Interviewer: The target is a DUF4296 domain-containing protein from Catalinimonas alkaloidigena.

Target sequence: MWLGSCTPETDIQSGVPPEGLIDQQTMVDILIDIHLAEARANQLNIPPDSAAWYYRYQQEQILQDYGLDSARFRESYNYYLQNVPLIDEIYGALVDSLSAREARNQAVQRVPSLDSIRNAK

Starting minibinder: NDDESRRRSRRRVIFSLLATLFRRLSPILGLDGKDSPRLERALDFIFEHGDDGDPRDIIEKIKKFLKKDPSDEAKIILKMLIVYLLVLLIVKDD

Here is the predicted structure of the unmutated complex.
């Protein structure tokens, strides 16, 4: 009979960070490494079954370098995805960091005429 | 030596990335509602104006679109697309 009350638990669970939530700066660093690893795997033209295994292996190695496992990462990532302002900040930081890295790569390889996208943006 | 063939291949990679992003994020972000037409217009703008599929040009077009009318959900998808294009540029032979 106490169990007959309609208590809305799901909203509280959705809004509450998981125990061991990876902080935003660490999420940015991990996601940079994961996205680069994914792009490298795609560049290698590996067969799909081998590519999928390669992605998971690389992701696990990346997470081990941070002392984390896949479950903790997945729970943290899903929490941020459900919190639109937070995931927007995270991906904004990814864009800024990767833009600076790409601009640096261009400056080293050829012509520094792309300095406007380097480091400042 | 066929630059047209290379541009076609880059467009395929970009379309594959977009399809992956839509499939992953539509349920989470609720994109089958009002934001879907805005995102479709952004994608049409990006790909309609380019014969080139050059990731740098696409990134700049996405950045211009983000300044116009960013719903929060569209911003996330477009930023993720920028990230995918940036890592493509970075891992393409230095």
């Amino acid at each position: 009979m106490w169990l007959g009350s309609c208590t809305p638990e799901t909203d509280i669970q959705s809004g509450v960070p998981p125990e061991g939530l990876i902080d935003q700066q660490t999420m940015v660093d991990i996601l940079i490494d994961i996205h680069l690893a994914e792009a490298r795997a795609n560049q290698l033209n590996i067969p799909p079954d081998s590519a999928a295994w390669y992605y998971r292996y690389q992701q696990e190695q990346i997470l081990q370098d941070y002392g984390l496992d896949s479950a903790r990462f997945r729970e943290s990532y899903n929490y941020y995805l459900q919190n639109v302002p937070l995931i927007d900040e995270i991906y904004g930081a990814l864009v800024d960091s990767l833009s600076a890295r790409e601009a640096r790569n261009q400056a080293v390889q050829r012509v520094p005429s792309l300095d406007s996208i380097r480091n400042a943006k | 030596n066929d630059d047209e063939s290379r541009r076609r291949s880059r467009r395929r990679v970009i379309f594959s990335l977009l399809a992956t992003l839509f499939r992953r994020l539509s349920p989470i972000l609720g994109l089958d509602g009002k934001d879907s037409p805005r995102l479709e217009r952004a994608l049409d703008f990006i790909f309609e104006h380019g014969d080139d599929g050059d990731p740098r040009d696409i990134i700049e077009k996405i950045k211009k679109f983000l300044k116009k009318d960013p719903s929060d959900e569209a911003k996330i998808i477009l930023k993720m697309l920028i990230v995918y294009l940036l890592v493509l540029l970075i891992v393409k032979d230095d």

All structures and binding outcomes here are computed, not measured.

Do the binder replacements L86Q, V87Y and I90V hurt or help binding?

Designer: They are predicted to hurt greatly, so the starting design stays. The original residues, in binder helix 4, all touch the target's Leu98. The variant cannot be placed reliably, so lost hydrophobic packing or crowding by tyrosine is only a guess.

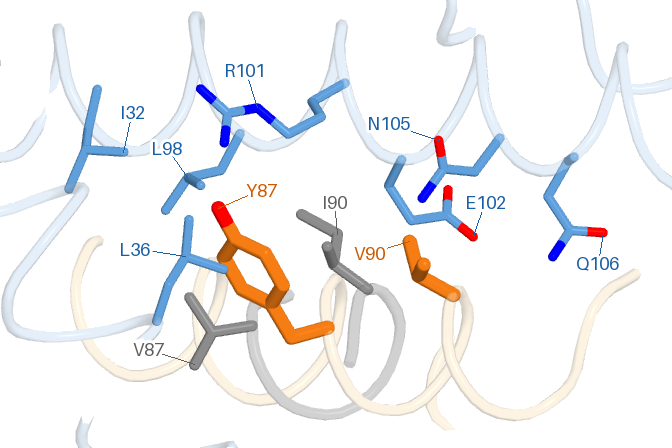
V87Y and I90V laid onto the earlier pose, with old side chains gray, new ones orange, and target residues including Leu36, Leu98 and Glu102 blue. Throughout, dashed lines are the polar contacts of just the one model drawn; the text goes by what most predictions agree on, which may be fewer bonds.

Interviewer: Should L86F with I90N be considered a gain-of-binding variant?

Designer: No, it loses predicted binding. Phenylalanine keeps leucine's partners, but asparagine retains only target Arg101, giving up Leu36, Leu98 and Glu102, and the binder shifts. A polar side chain probably suits those leucines poorly.

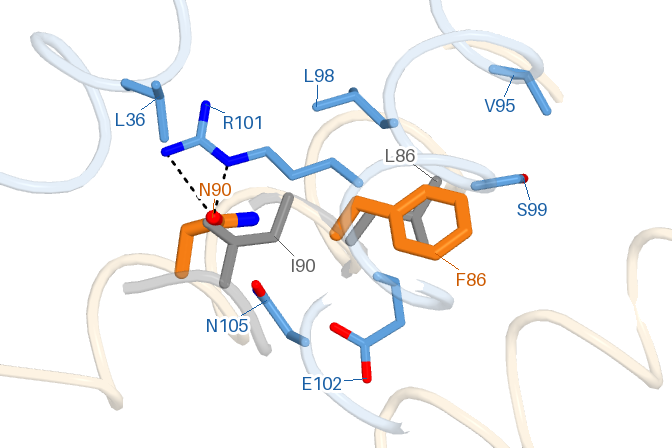
I90N and L86F near target Leu36, Leu98, Arg101 and Glu102.

Interviewer: Is the step with D69E, D72Q and V87T a downgrade?

Designer: No, a predicted upgrade, and it becomes the best design so far. Binder Gln72, in helix 4, stays against target Val84 and adds a hydrogen bond to Asp88, which the old aspartate may have repelled. Binder Thr87 keeps target His35, Leu36 and Leu98 but loses Ala39, while loop position 69 makes no lasting contact. The credit cannot be separated.

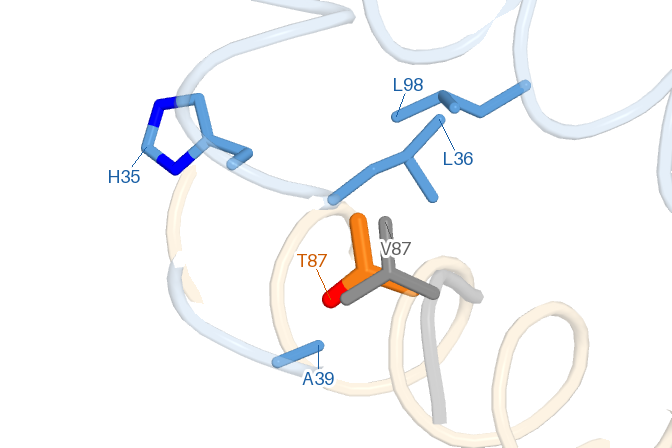
V87T among target His35, Leu36, Ala39 and Leu98.

Interviewer: Does adding M80R and K92G make that design bind more tightly?

Designer: No, less tightly in the prediction. Arginine still lies against target Tyr91, and binder position 92 still only grazes target Gln43. However, binder Val83 loses its contact with that tyrosine. The new charge may disturb the packing, or glycine may loosen the helix.

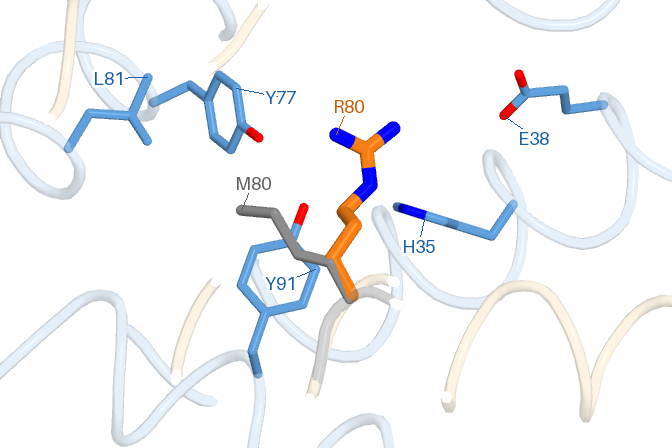
M80R near target His35, Glu38 and Tyr91.

Interviewer: I28V with K75E would impair recognition of the target. True?

Designer: Not true; predicted recognition stays steady, and neither is kept. Valine in binder helix 1 still reaches target Leu81 and Gln82. The glutamate sits near negatively charged target Asp88, and binder Gln72 loses its hydrogen bond there, with no evident net cost.

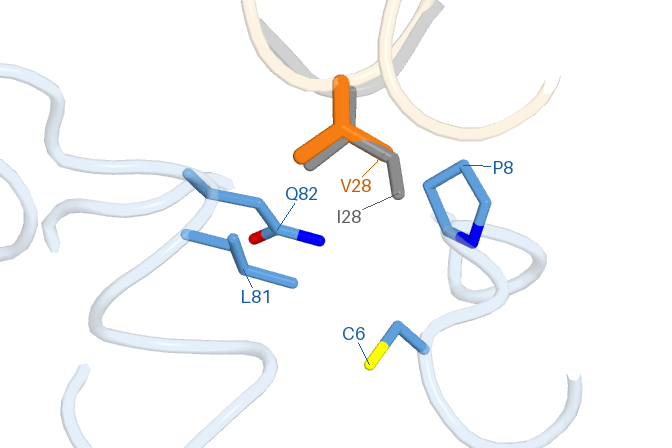
I28V beside target Pro8, Leu81 and Gln82.

Interviewer: With I28Y and K79Q, is binding tighter or looser?

Designer: Looser, as modelled. Binder Lys79 forms a salt bridge with target Asp88 that neutral glutamine cannot, although binder Lys75 picks one up. Tyrosine trades target Gln82 for Asn78. Either the lost charge or the bulky ring could be responsible.

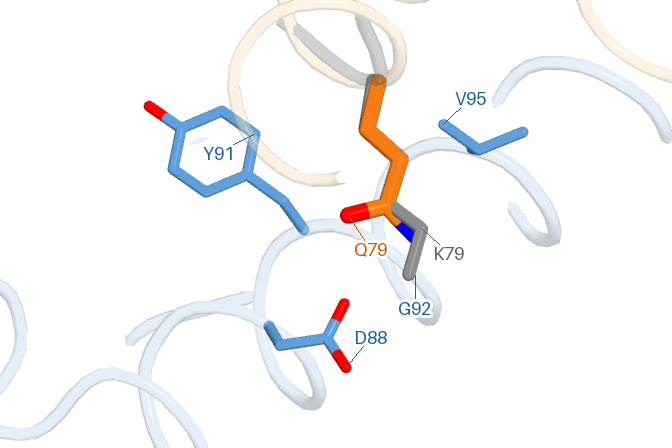
K79Q with target Asp88, Tyr91, Gly92 and Val95.

Interviewer: Do T87I, L89M and I90A help or hurt?

Designer: They hurt predicted binding. Binder positions 87 and 89 keep their partners, but alanine only brushes target Leu36 and no longer reaches Leu98, Arg101 or Glu102. That missing hydrophobic bulk is the likeliest cause.

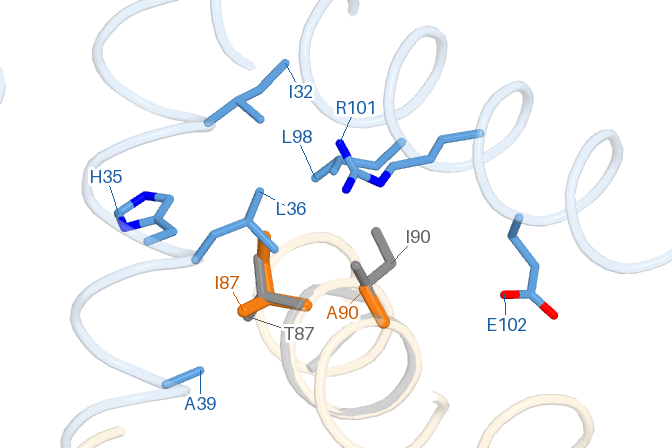
T87I and I90A near target His35, Leu36 and Leu98.

Interviewer: Does I76T with D94E count as a gain of binding?

Designer: Yes, a computed gain, and both join the best design so far. Binder Thr76, in helix 4, gives up target Val84, keeps Ile87 and adds hydrogen bonding to Asp88, partly through backbone. Its methyl and hydroxyl plausibly suit this half-greasy, half-polar spot. The binder's terminal Glu94 preserves the salt bridge to target Arg40 and may also contribute.

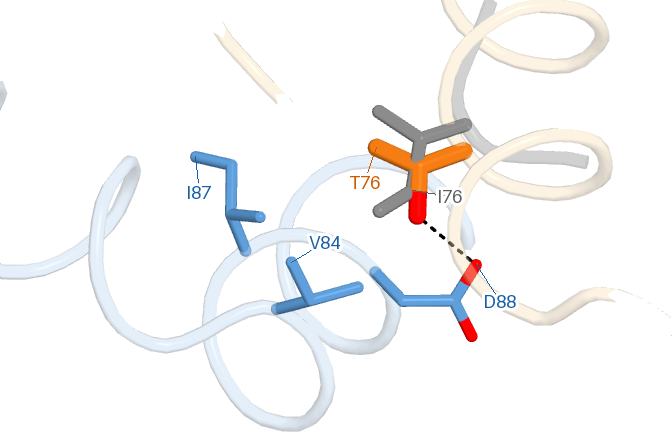
I76T beside target Val84, Ile87 and Asp88.

Interviewer: Are V13I, L25V and E73I a downgrade from that design?

Designer: Yes, a predicted downgrade, which the contacts hardly explain. Binder position 73 touches target Val84 either way. In binder helix 1, position 13 stays off the target and Val25 just grazes target Leu81. Elsewhere, binder Tyr84 loses target Trp2.

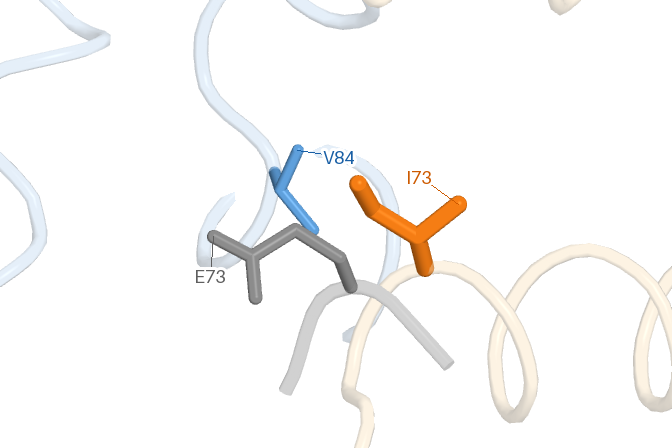
E73I next to target Val84.

Interviewer: Do V13I, I28V and P37E give tighter binding?

Designer: No, it is expected to be about as tight, and none is carried forward. Binder positions 13 and 37 lie off the interface. Valine at 28 holds target Leu81 while losing Pro8, apparently a dispensable contact.

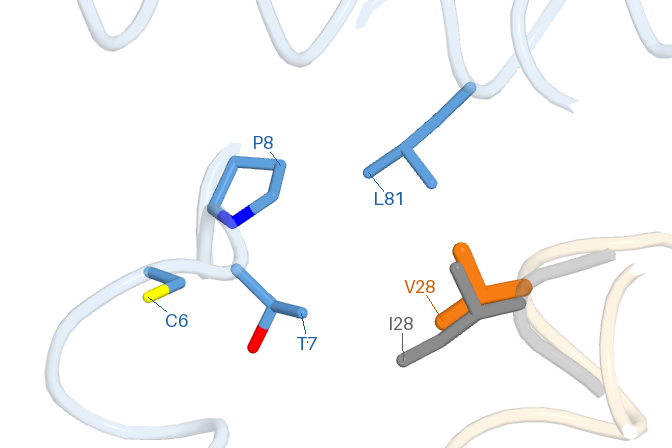
I28V near target Pro8 and Leu81.

Interviewer: E73I, T87I and L88M would impair recognition. Is that true?

Designer: True, according to the prediction. Binder Ile87 gains target Leu98, but binder Ile90 loses target Leu36, perhaps through crowding. Binder Ile73 keeps target Val84, and the methionine finds no stable partner.

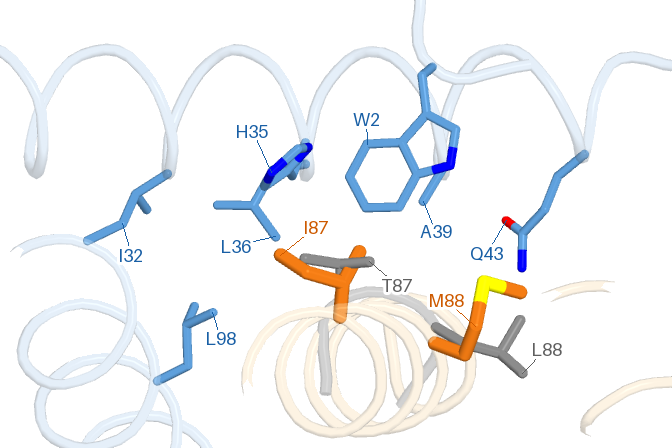
T87I and L88M near target Trp2, His35, Leu36 and Leu98.

Interviewer: Is binding tighter or looser with R24W, K79R and L86M?

Designer: It is predicted to be far looser. Arginine at 79 preserves the salt bridge to target Asp88. Tryptophan loses light contacts with target Met1 and Thr7, and binder positions 86 and 89 both lose target Glu102. These losses may add up, but they do not clearly explain so large a drop.

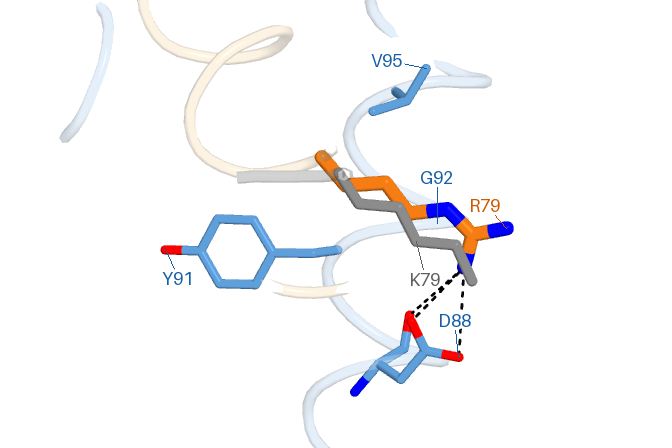
K79R with target Asp88, Tyr91, Gly92 and Val95.

Interviewer: Does H49E with E73I hurt or help?

Designer: It hurts, as computed. Position 49, in binder helix 2, has no lasting target contact, and isoleucine keeps target Val84. Binder Tyr84 again loses target Trp2, but other packing is gained, so the cause is unclear.

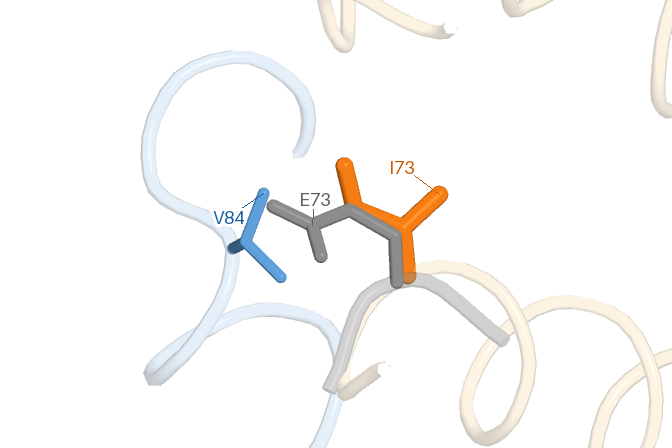
E73I beside target Val84.

Interviewer: Is K79W with Y84A a gain-of-binding variant?

Designer: No, the predicted loss is large. Tryptophan hydrogen bonds to target Asp88 but cannot pair with its charge, and alanine loses target Trp2. The binder shifts, with its Gln72 leaving target Pro85 and Asp88. Both original side chains may help hold helix 4 in place.

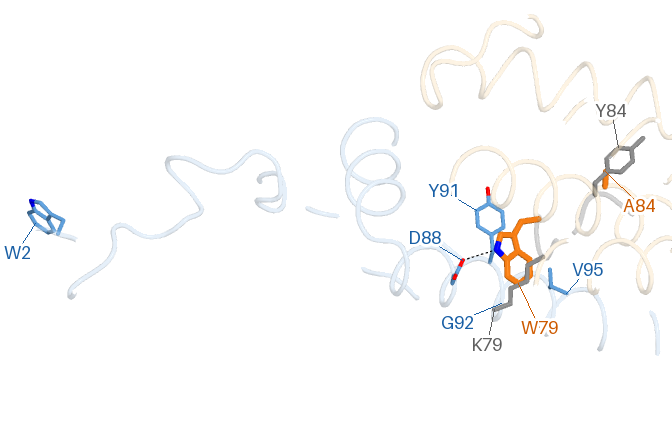
K79W and Y84A near target Trp2, Asp88 and Tyr91.

Interviewer: Should R24E with I28V be considered a downgrade?

Designer: Yes, a modelled downgrade. Glutamate loses arginine's glancing contacts with target Met1 and Thr7, and valine loses target Pro8. Because I28V appears in two neutral steps, R24E is the likelier cause.

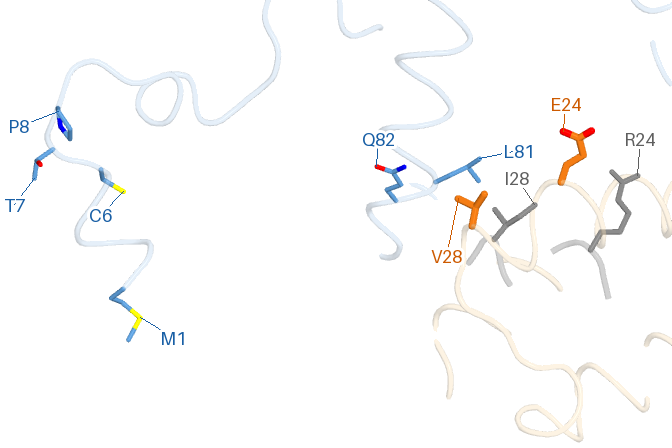
I28V and R24E near target Met1, Thr7, Pro8 and Leu81.

Interviewer: With K75Y, M80I and D93E, does it bind more tightly than the best design so far?

Designer: No, less tightly by prediction. Isoleucine keeps target Tyr91, and glutamate hydrogen bonds to target Gln106 while remaining near the like-charged Glu102. Tyrosine loses a faint contact with target Asp88, and binder Gln72 stops packing against target Val84, Pro85 and Asp88, suggesting that this end of the helix sits less well.

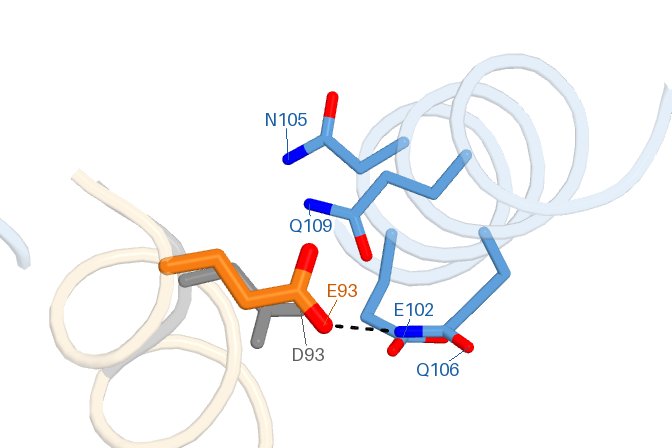
D93E near target Glu102, Gln106 and Gln109.

Interviewer: Q72L, E73I and I90K would impair recognition. True?

Designer: True, predicted recognition suffers. Binder positions 72 and 73 keep their partners, but lysine retains only target Leu36, and binder Thr76 loses its backbone hydrogen bond with target Asp88. A charge probably fits poorly where isoleucine meets target Leu98 and Arg101.

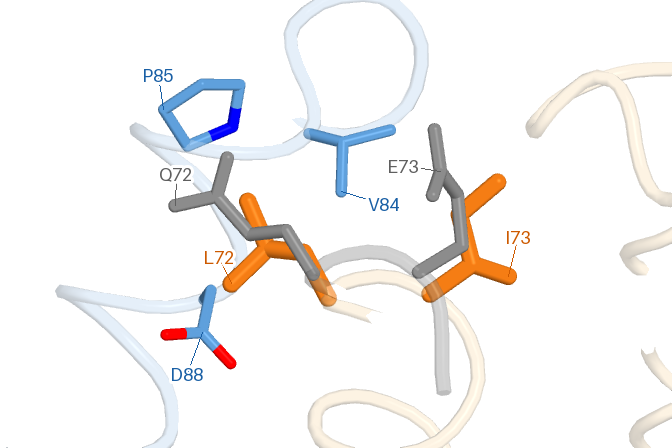
Q72L and E73I with target Val84, Pro85 and Asp88.

Interviewer: Do I14L, Q72L and T87V tighten or loosen binding?

Designer: They are expected to loosen it, even though valine regains target Ala39 and Leu98. Binder position 14 stays off the interface, and 72 keeps its packing. Binder Thr76 loses its backbone hydrogen bond in both steps containing Q72L, so glutamine may support the polar contacts around target Asp88.

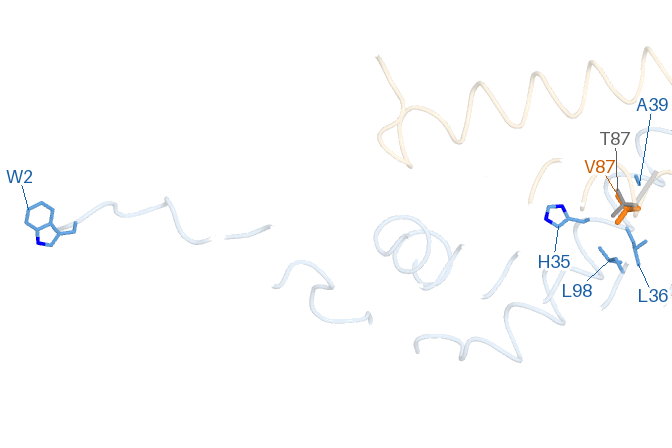
T87V among target His35, Leu36, Ala39 and Leu98.

Interviewer: Which design is best overall?

Designer: The one carrying D69E, D72Q, I76T, V87T and D94E, which is predicted to bind far better than the start.

Final sequence: NDDESRRRSRRRVIFSLLATLFRRLSPILGLDGKDSPRLERALDFIFEHGDDGDPRDIIEKIKKFLKKEPSQEAKTILKMLIVYLLTLLIVKDE

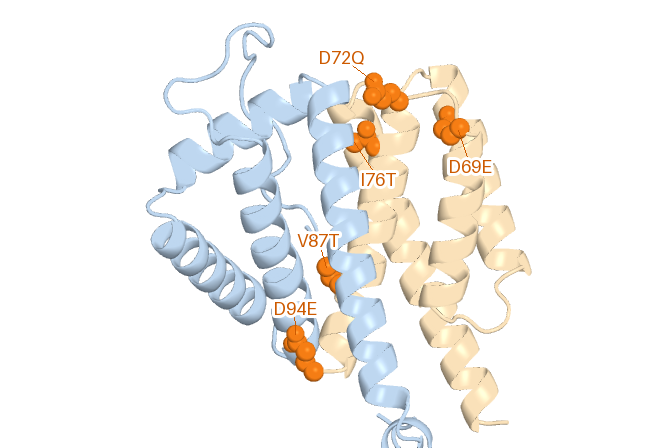
The final complex, with the target pale blue, the binder pale orange, and side chains that differ from the start as orange spheres.

Interviewer: What does this target want from a binder?

Designer: The predictions favor a helix with a hydrophobic middle and polar ends. In binder helix 4, Met80, Val83, Leu86 and Ile90 cover the target surface around Leu36, Tyr91, Val95 and Leu98. At one end, binder Gln72, Thr76 and Lys79 meet target Asp88 with an amide, a hydroxyl and a positive charge. At the other, an acidic residue at 94 pairs with target Arg40. Along the side, the favored design sets a small threonine at 87 against target His35 and an aromatic ring at 84 against target Trp2.

The predictions disfavor variants that make binder position 90 smaller, polar or charged, enlarge 87, remove the charge at 79, put isoleucine at 73 or leucine at 72, or replace Arg24. Because the replacements all come in groups, each of these preferences is an inference.